# Mutating a nanobody against an Arenibacter acyl carrier protein

The target was an acyl carrier protein from Arenibacter. Its binding site was a largely helical surface mixing hydrophobic and polar side chains.

Target sequence: MKESIIQFIKSEISNKKLEDINGDEMLFDSGIIDSLGIMRLIAFIENESQEKIPYQDLTVENFSTVNRIVAYLSHKS

Starting nanobody sequence: QVQLVESGGGLVQAGGSLRLSCAASGFTIRNSYMAWYRQAPGKEREWVAAIMAIRDDTKYADSVKGRFTISRDNAKNTVYLQMNSLKPEDTAVYYCYVLGNGFYWGQGTQVTVSA

Modelled complex:
């Protein structure tokens, strides 16, 4: 899942040329992702996991970095 | 410089109504996730209602379904919470939250519902 998320951000979301994404980089502060980008990422995750993300879980604690997203998805299931 | 400014709070009798507003600046709400949270004294902050703008979809906590309605006005860049049939247990500071080009919170507006 982590690798799929990173590749999706690099290929489909980021306007920056990225060779790699540190799993602990703050996605918005670093400019990797914007408002449309995070919505596309949420949709990608829902499609890959075949589960909807509850709106109450769309928090900074769960979605601010790739590692936090992966941790959230691990505990959700 | 993103700002969220809540307004519309106050003191109201049980059974009454209030309309909260959250005016956003520094980004457009058109593609954002927007939510209202509340925090009563001595309790944890609680998710109340949300609108996912790009999906045109709304969700509510069970405790407020049928009484509260979240909506938006893209031209005013503002999200609203219409609160009807208010109960004393709805007393809290209400916070606007936005997942847009970052994670943002407003400063809160006090809602007090008297018996």
């Amino acid at each position: 899942m982590k690798e799929s998320i990173i590749q999706f951000i690099k290929s489909e979301i980021s306007n920056k040329k990225l060779e790699d994404i540190n799993g602990d980089e703050m996605l918005f502060d670093s400019g990797i992702i914007d408002s449309l980008g995070i919505m596309r990422l949420i949709a990608f995750i829902e499609n890959e996991s075949q589960e909807k993300i509850p709106y109450q879980d769309l928090t900074v604690e769960n979605f601010s970095t790739v590692n936090r997203i992966v941790a959230y998805l691990s505990h959700k299931s | 410089q993103v700002q969220l400014v809540e307004s519309g709070g106050g003191l109201v009798q049980a059974g009454g109504s209030l309309r909260l507003s959250c005016a956003a600046s520094g980004f457009t709400i058109r593609n954002s996730y927007m939510a209202w949270y509340r925090q009563a004294p001595g309790k944890e902050r609680e998710w109340v209602a949300a609108i996912m703008a790009i999906r045109d979809d709304t969700k509510y906590a069970d405790s407020v379904k049928g009484r509260f309605t979240i909506s938006r006005d893209n031209a005013k860049n503002t999200v609203y919470l219409q609160m009807n049939s208010l109960k004393p247990e709805d007393t809290a500071v209400y916070y606007c939250y936005v997942l847009g080009n970052g994670f943002y919170w407003g400063q809160g507006t006090q809602v007090t519902v008297s018996a």

All structures and binding effects here, however plausible, were computed rather than measured. Residues were numbered sequentially along each chain, not by an antibody convention.

Initially, binder Tyr33 in the CDR1 loop and Ala50, Met52, Asp57 and Lys59 in CDR2 surrounded target Tyr55, while framework Trp47 met target Gln56. In CDR3, Leu99 and Phe103 covered a patch around target Phe28. Each candidate was made from, and compared with, the baseline: the best design so far.

1. As a result of R55Y, Y97V, G102D and F103H, predicted affinity decreased sharply. Binder Arg55 had formed a salt bridge with target Glu46, Tyr97 had hydrogen-bonded to the target's Leu58 backbone, and Phe103 had lain against target Phe28, Thr59, Val60, Phe63 and Ser64. No reliable pose emerged, but tyrosine lacks arginine's charge, valine has no hydroxyl, and histidine is more polar than phenylalanine.

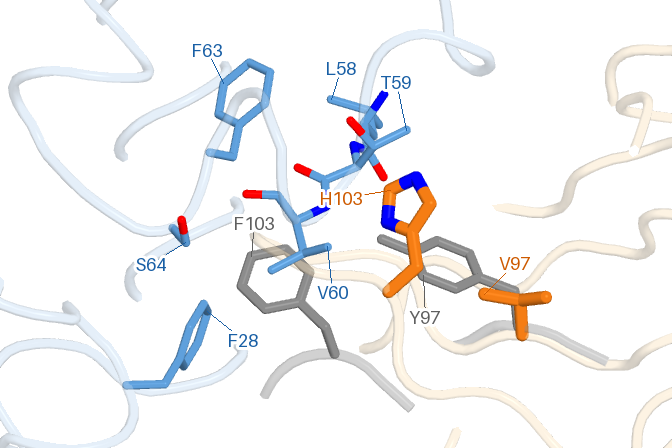
F103H and Y97V overlaid on the baseline pose, with old side chains gray, new ones orange, and target residues, including Phe28, Leu58 and Phe63, blue. Here and below, any dashes link polar atoms that lie close in one sampled model; the text counts only contacts that most of the models share.

2. The binder was changed by N31S, M52Y and D57F, and severe impairment of predicted binding followed. Binder Met52 had contacted target Met39 and Tyr55, and Asp57 had hydrogen-bonded to that tyrosine. The candidate could not be placed confidently; phenylalanine cannot supply that bond, and the new rings may have crowded the site.

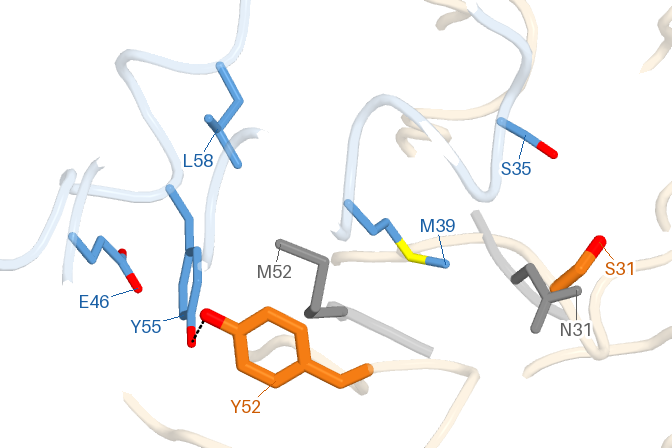
M52Y and N31S with target Ser35, Met39 and Tyr55.

3. Through R30S, S32A, T58S and N101P, the binder's predicted affinity rose. Its positions 30 and 58 still made no lasting contact, Ala32 grazed target Met39, and Pro101 grazed target Phe28 and Ser35, as their predecessors had. Elsewhere, binder Gly100 gained a backbone-to-backbone hydrogen bond with target Ser35, Trp47 reached target Tyr55, and Leu99 left target Met39. Proline may have stiffened CDR3 in a useful shape, although no mutation was tested alone. This candidate became the baseline.

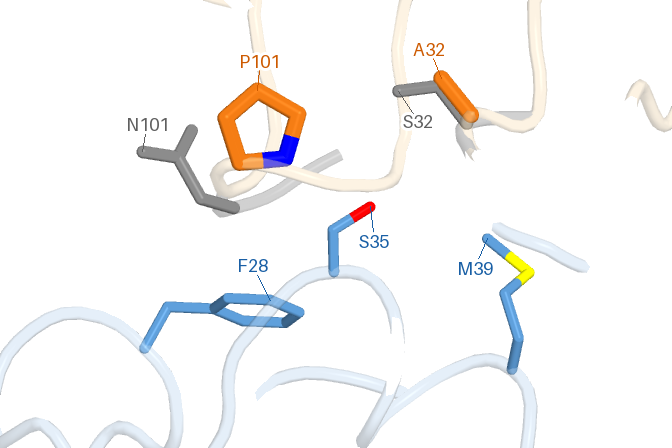
N101P and S32A with target Phe28, Ser35 and Met39.

4. The mutant carrying N31R, G100Y and F103W was classified by prediction as strongly affinity-reducing. Binder Asn31 had rested on target Leu36, Gly100 had bonded to target Ser35, and Phe103 had covered the patch around target Phe63. Every replacement was larger, so crowding was plausible, though the pose was uncertain.

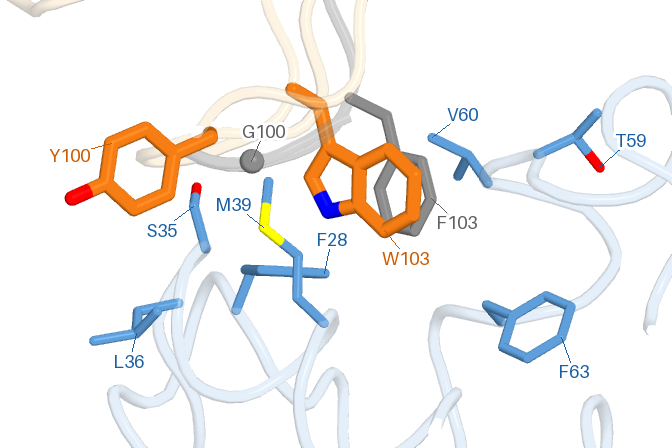
F103W and G100Y with target Phe28, Ser35 and Phe63.

5. Adding A32L, M52E and G100Q was expected to make binding much weaker. No dependable complex resulted. Glutamate put a charge where binder Met52 had met target Met39 and Tyr55, while glutamine's side chain may have obstructed the close backbone approach to target Ser35.

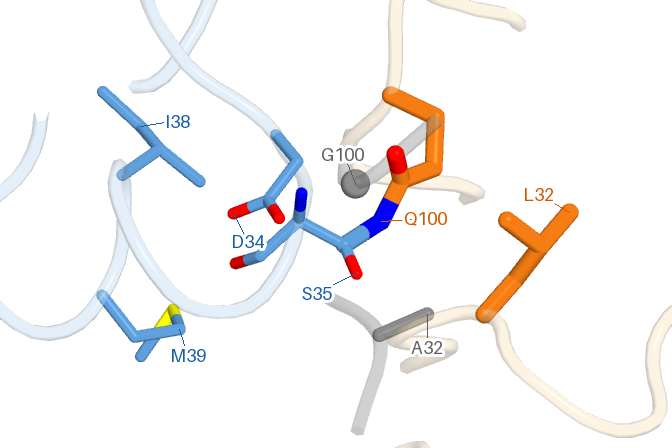
G100Q and A32L with target Ser35, Ile38 and Met39.

6. As a result of N31D, A32S, M34L and P101N, computed affinity decreased. The mutated positions behaved as before: binder Asp31 still lay against target Leu36, and Leu34 made no lasting contact. However, the bond between binder Gly100 and target Ser35 disappeared. Its loss on reverting positions 32 and 101 suggested that Ala32, Pro101 or both had supported it.

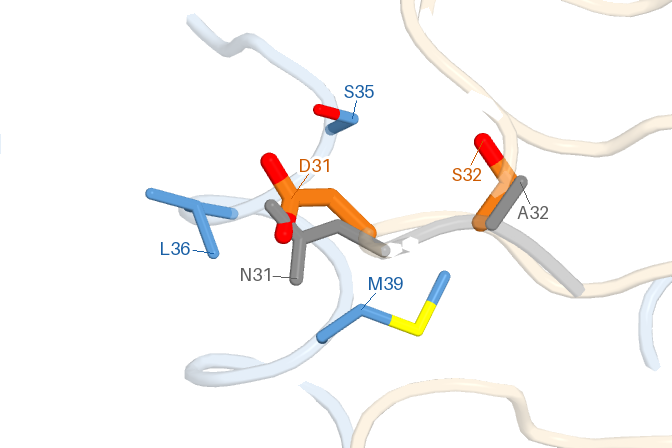
N31D and A32S with target Ser35, Leu36 and Met39.

7. The binder was altered by M52W, Y97Q and G100W, and modelled binding was greatly impaired. The pose was unresolved. Tryptophan may have been too bulky both beside target Met39 and Tyr55 and against target Ser35, and glutamine may not have reached the target's Leu58 backbone as Tyr97 had.

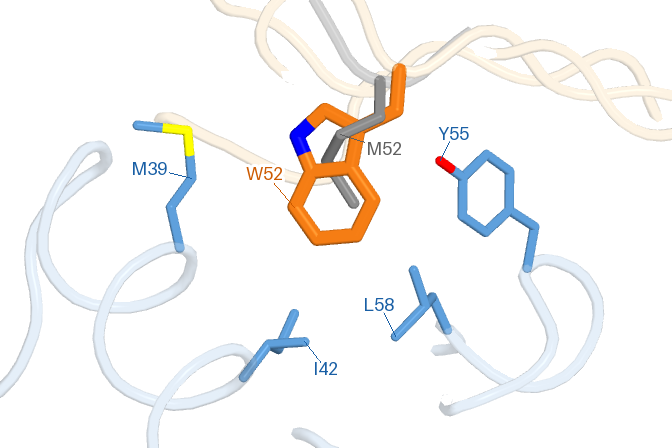
M52W with target Met39, Ile42, Tyr55 and Leu58.

8. With D57E, L99V and F103S, the binder's predicted affinity fell steeply. Its Leu99 had contacted target Phe28, Ile38 and Leu58, with Phe103 covering the adjoining surface. Shortening both probably sacrificed hydrophobic packing, and the longer glutamate may have mispositioned the hydrogen bond to target Tyr55. No trustworthy pose was available to confirm either idea.

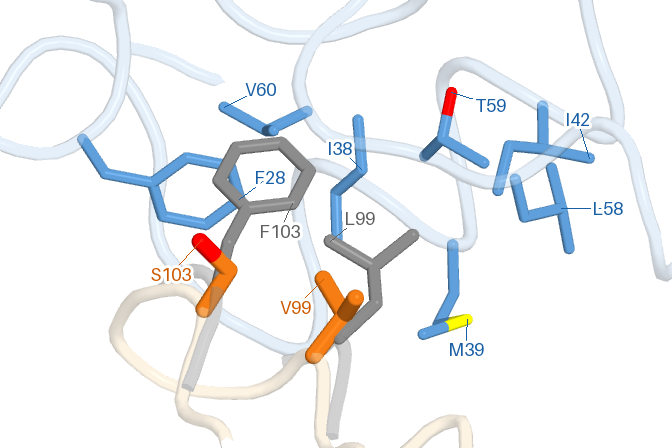
F103S and L99V overlaid on the baseline pose, with target Phe28, Ile38, Leu58 and Val60.

9. The combination of A32S, M52I, S58T and P101N was predicted to be strongly affinity-reducing. It gave no settled pose. Apart from M52I, these mutations restored starting residues that had little or no target contact. Suspicion therefore fell on isoleucine, whose branched side chain might fit target Met39 and Tyr55 less well than flexible methionine, although the reversions could have contributed.

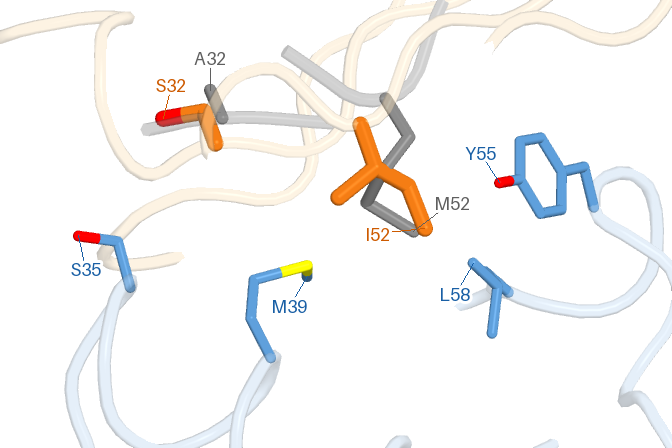
M52I and A32S with target Met39 and Tyr55.

10. Introducing N31A, L99P and G100F was expected to weaken binding greatly. In the baseline, these positions had engaged the target's Leu36, its Phe28 patch and its Ser35 backbone, respectively. The new arrangement was uncertain, but replacing leucine and glycine with proline and phenylalanine could have distorted CDR3.

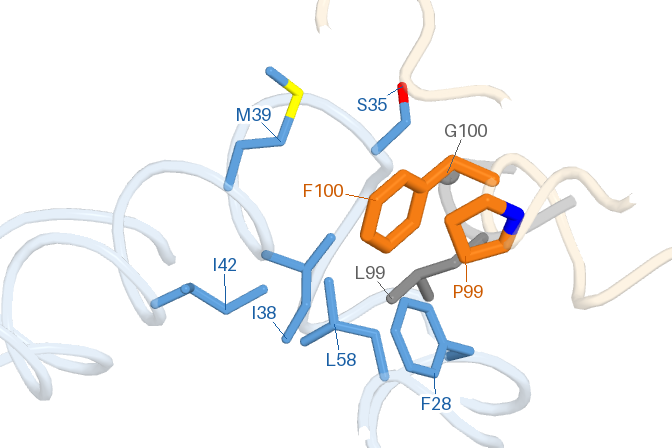
G100F and L99P with target Phe28, Ser35 and Ile38.

11. Following Y33S, G100R and G102M, computed affinity decreased sharply. Binder Tyr33 had packed against target Tyr55 and Leu58 and hydrogen-bonded to the former's backbone. Serine offered much less surface, while long side chains replaced the binder's glycines near target Ser35 and Phe28. Either change might explain why no convincing complex formed.

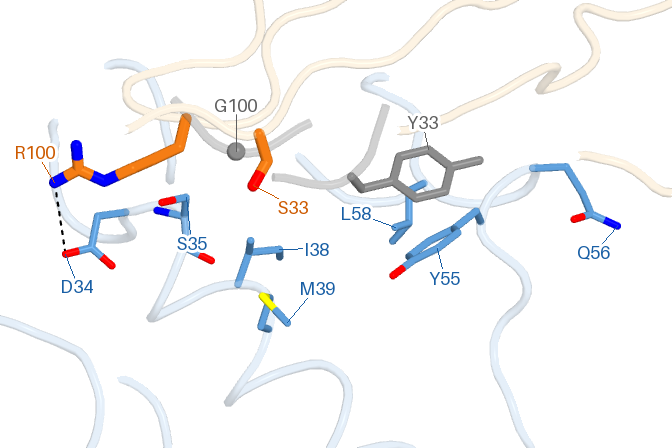
G100R and Y33S with target Ser35, Tyr55 and Leu58.

12. The binder received N31W, R55I and G100Y, and the predicted consequence was severely impaired binding. Isoleucine could not preserve the salt bridge to target Glu46, and large rings replaced small binder residues beside target Leu36 and Ser35. Without a reliable pose, lost charge pairing and crowding both remained conjectures.

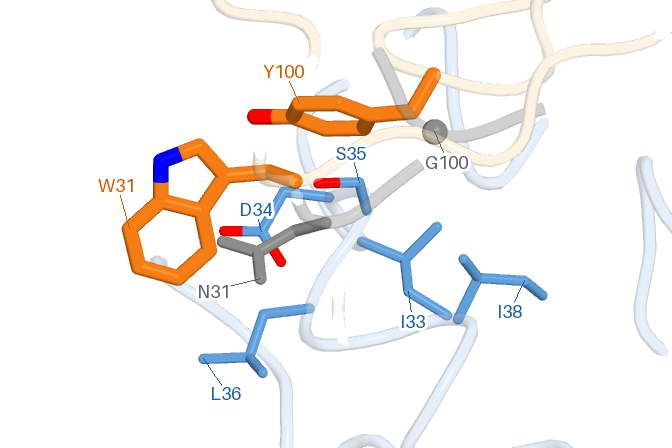
G100Y and N31W with target Asp34, Ser35 and Leu36.

13. Through R55V, L99F and F103H, the binder's modelled affinity fell far below the baseline's. Its placement was doubtful. Valine removed the charged partner of target Glu46, while the other mutations changed the shape and polarity of the CDR3 surface facing target Phe28, possibly spoiling the fit.

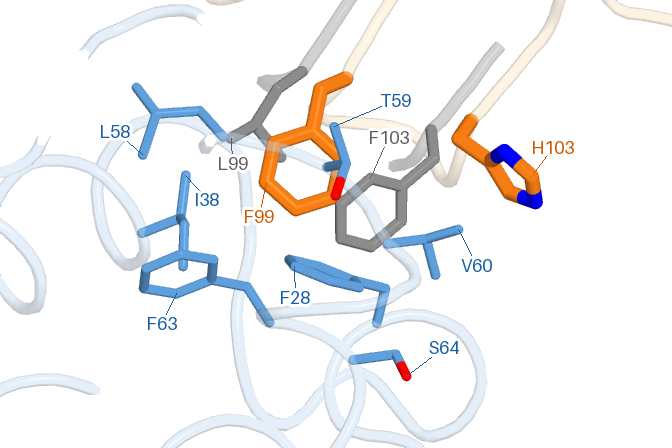
L99F and F103H with target Phe28, Leu58 and Phe63.

14. The candidate with I54K, R55N, G102E and F103Y was classed as strongly affinity-reducing in the prediction. Binder Ile54 had only brushed target Leu36 and Met39, and Gly102 had skimmed target Phe28. Although no pose was secure, charges beside these nonpolar residues, an added hydroxyl at binder position 103 and loss of the salt bridge were all plausible costs.

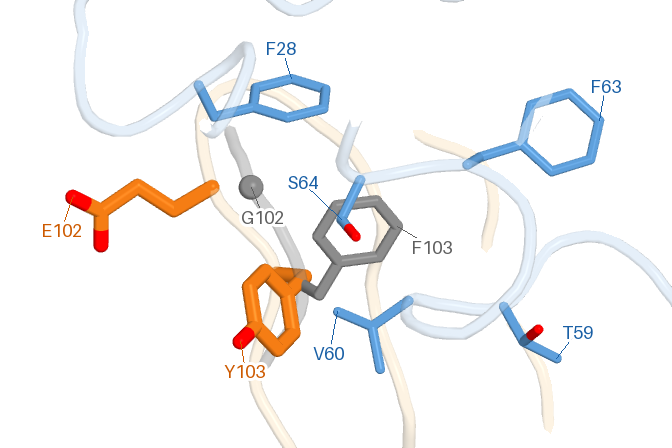
F103Y and G102E overlaid on the baseline pose, with target Phe28, Val60 and Phe63.

15. Adding N31D, Y97F and P101I was predicted to make binding far weaker. Phenylalanine lacked the hydroxyl available for bonding to the target's Leu58 backbone, and isoleucine lacked proline's rigidity. Candidate 6 had kept a defined pose with N31D and without that proline, whereas this one did not, pointing tentatively to Y97F or the incoming isoleucine.

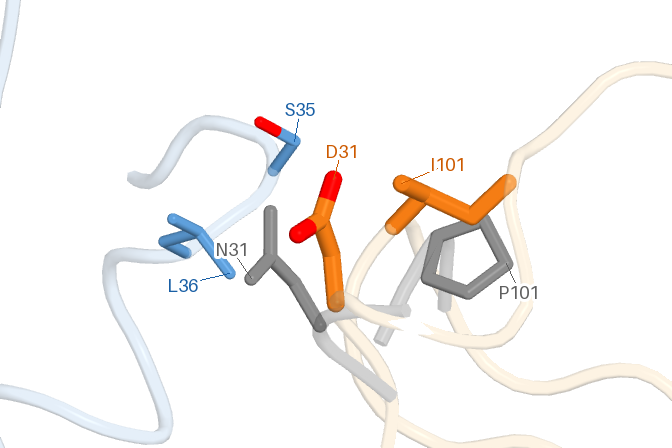
N31D and P101I with target Ser35 and Leu36.

16. As a result of T28S, Y33L and A53V, predicted affinity increased. Binder Leu33 kept the packing against target Tyr55 and Leu58 but gave up tyrosine's hydrogen bond, and binder Trp47 also lost contact with target Tyr55. Neither binder position 28 nor 53 touched the target steadily, before or after. These contacts did not explain the gain, though they suggested that hydrophobic packing sufficed at position 33. This candidate became the baseline.

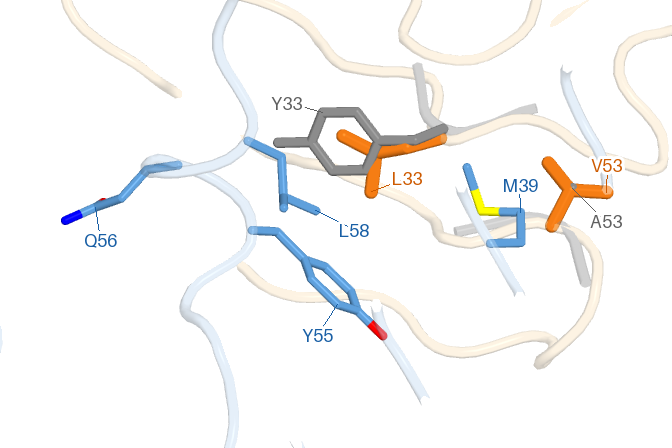
Y33L and A53V with target Met39, Tyr55 and Leu58.

17. The binder was changed by N31A, M52F and L99F, and a large impairment of computed binding followed. Binder Asn31, which by now packed against target Ser35 and bonded to it through the backbone, gave way to an alanine that scarcely reached it. Binder Phe52 retained target Met39 and Tyr55 as partners. Binder Phe99 kept target Ile38 and Leu58 but traded Phe28 for Met39, Ile42 and Phe63. Wider contact evidently did not guarantee a better fit.

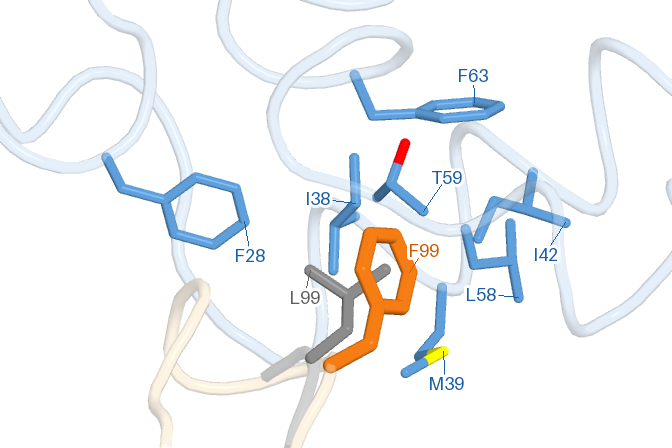
L99F with target Phe28, Ile38, Ile42 and Phe63.

18. Modified through L33F, M52V, L99F and G102E, the binder fell steeply in predicted affinity. No credible pose was found. Rings replaced the binder leucines that had shared target Leu58 and may have overfilled that space, while valine shortened the reach toward target Met39 and glutamate brought charge near target Phe28.

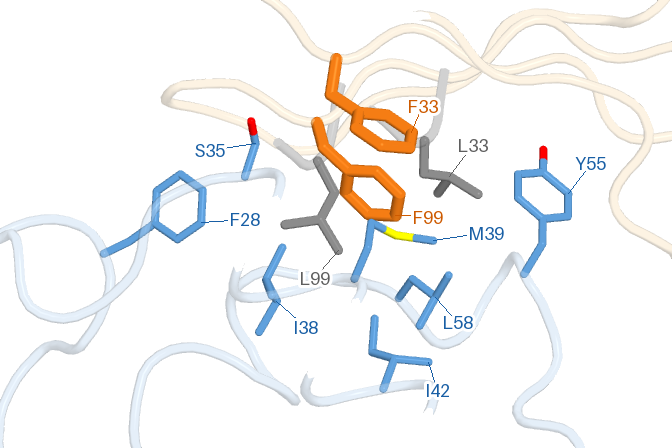
L99F and L33F with target Phe28, Tyr55 and Leu58.

19. The mutant bearing N31F, L33F, I54F and Y97P was computed to be strongly affinity-reducing. Proline could not reproduce binder Tyr97's hydrogen bond to target Leu58 and may have disturbed the base of CDR3. The added rings might also have crowded target Ser35, Leu36 and Tyr55, but the binding geometry remained undetermined.

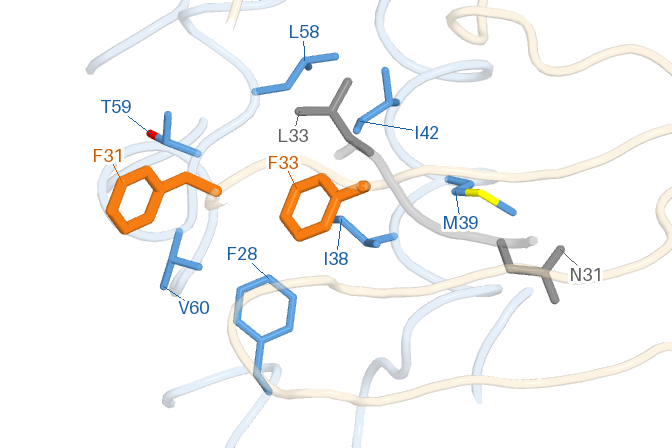
L33F and N31F with target Phe28, Met39 and Leu58.

The best design was candidate 16, which carried T28S, R30S, S32A, Y33L, A53V, T58S and N101P. It was predicted to bind far better than the starting nanobody, and its interface was modelled with confidence.

Final sequence: QVQLVESGGGLVQAGGSLRLSCAASGFSISNALMAWYRQAPGKEREWVAAIMVIRDDSKYADSVKGRFTISRDNAKNTVYLQMNSLKPEDTAVYYCYVLGPGFYWGQGTQVTVSA

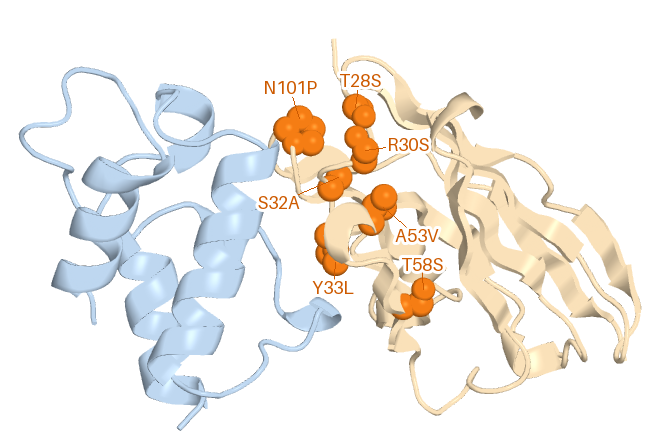
The final complex, with the target pale blue, the binder pale orange and side chains differing from the start as orange spheres.

Overall, the predictions favored a hydrophobic core of closely matched size: binder Leu33 against target Tyr55 and Leu58, flexible Met52 against target Met39 and Tyr55, Leu99 against target Phe28, Ile38 and Leu58, and Phe103 across the patch around target Val60 and Phe63. Binder Ala50 and Lys59 completed the enclosure of target Tyr55, with Trp47 resting on target Gln56.

They also favored keeping specific polar partners. Binder Arg55 supplied a positive charge for target Glu46, despite the like charge of target Lys52 nearby. Short, acidic Asp57 bonded to target Tyr55, and Tyr97 to the target's Leu58 backbone. Binder Asn31 and Gly100 held target Ser35 through their backbones, perhaps helped by small Ala32 and rigid Pro101.

The predictions disfavored candidates that put large side chains at binder Gly100 or Gly102, added rings at positions 31, 52 or 99, or replaced Met52, Arg55, Asp57, Tyr97 or Phe103. Because mutations always came in groups, these individual preferences remained inferences. The predicted gains came from preserving the core packing while making modest changes in and around the loops that presented it.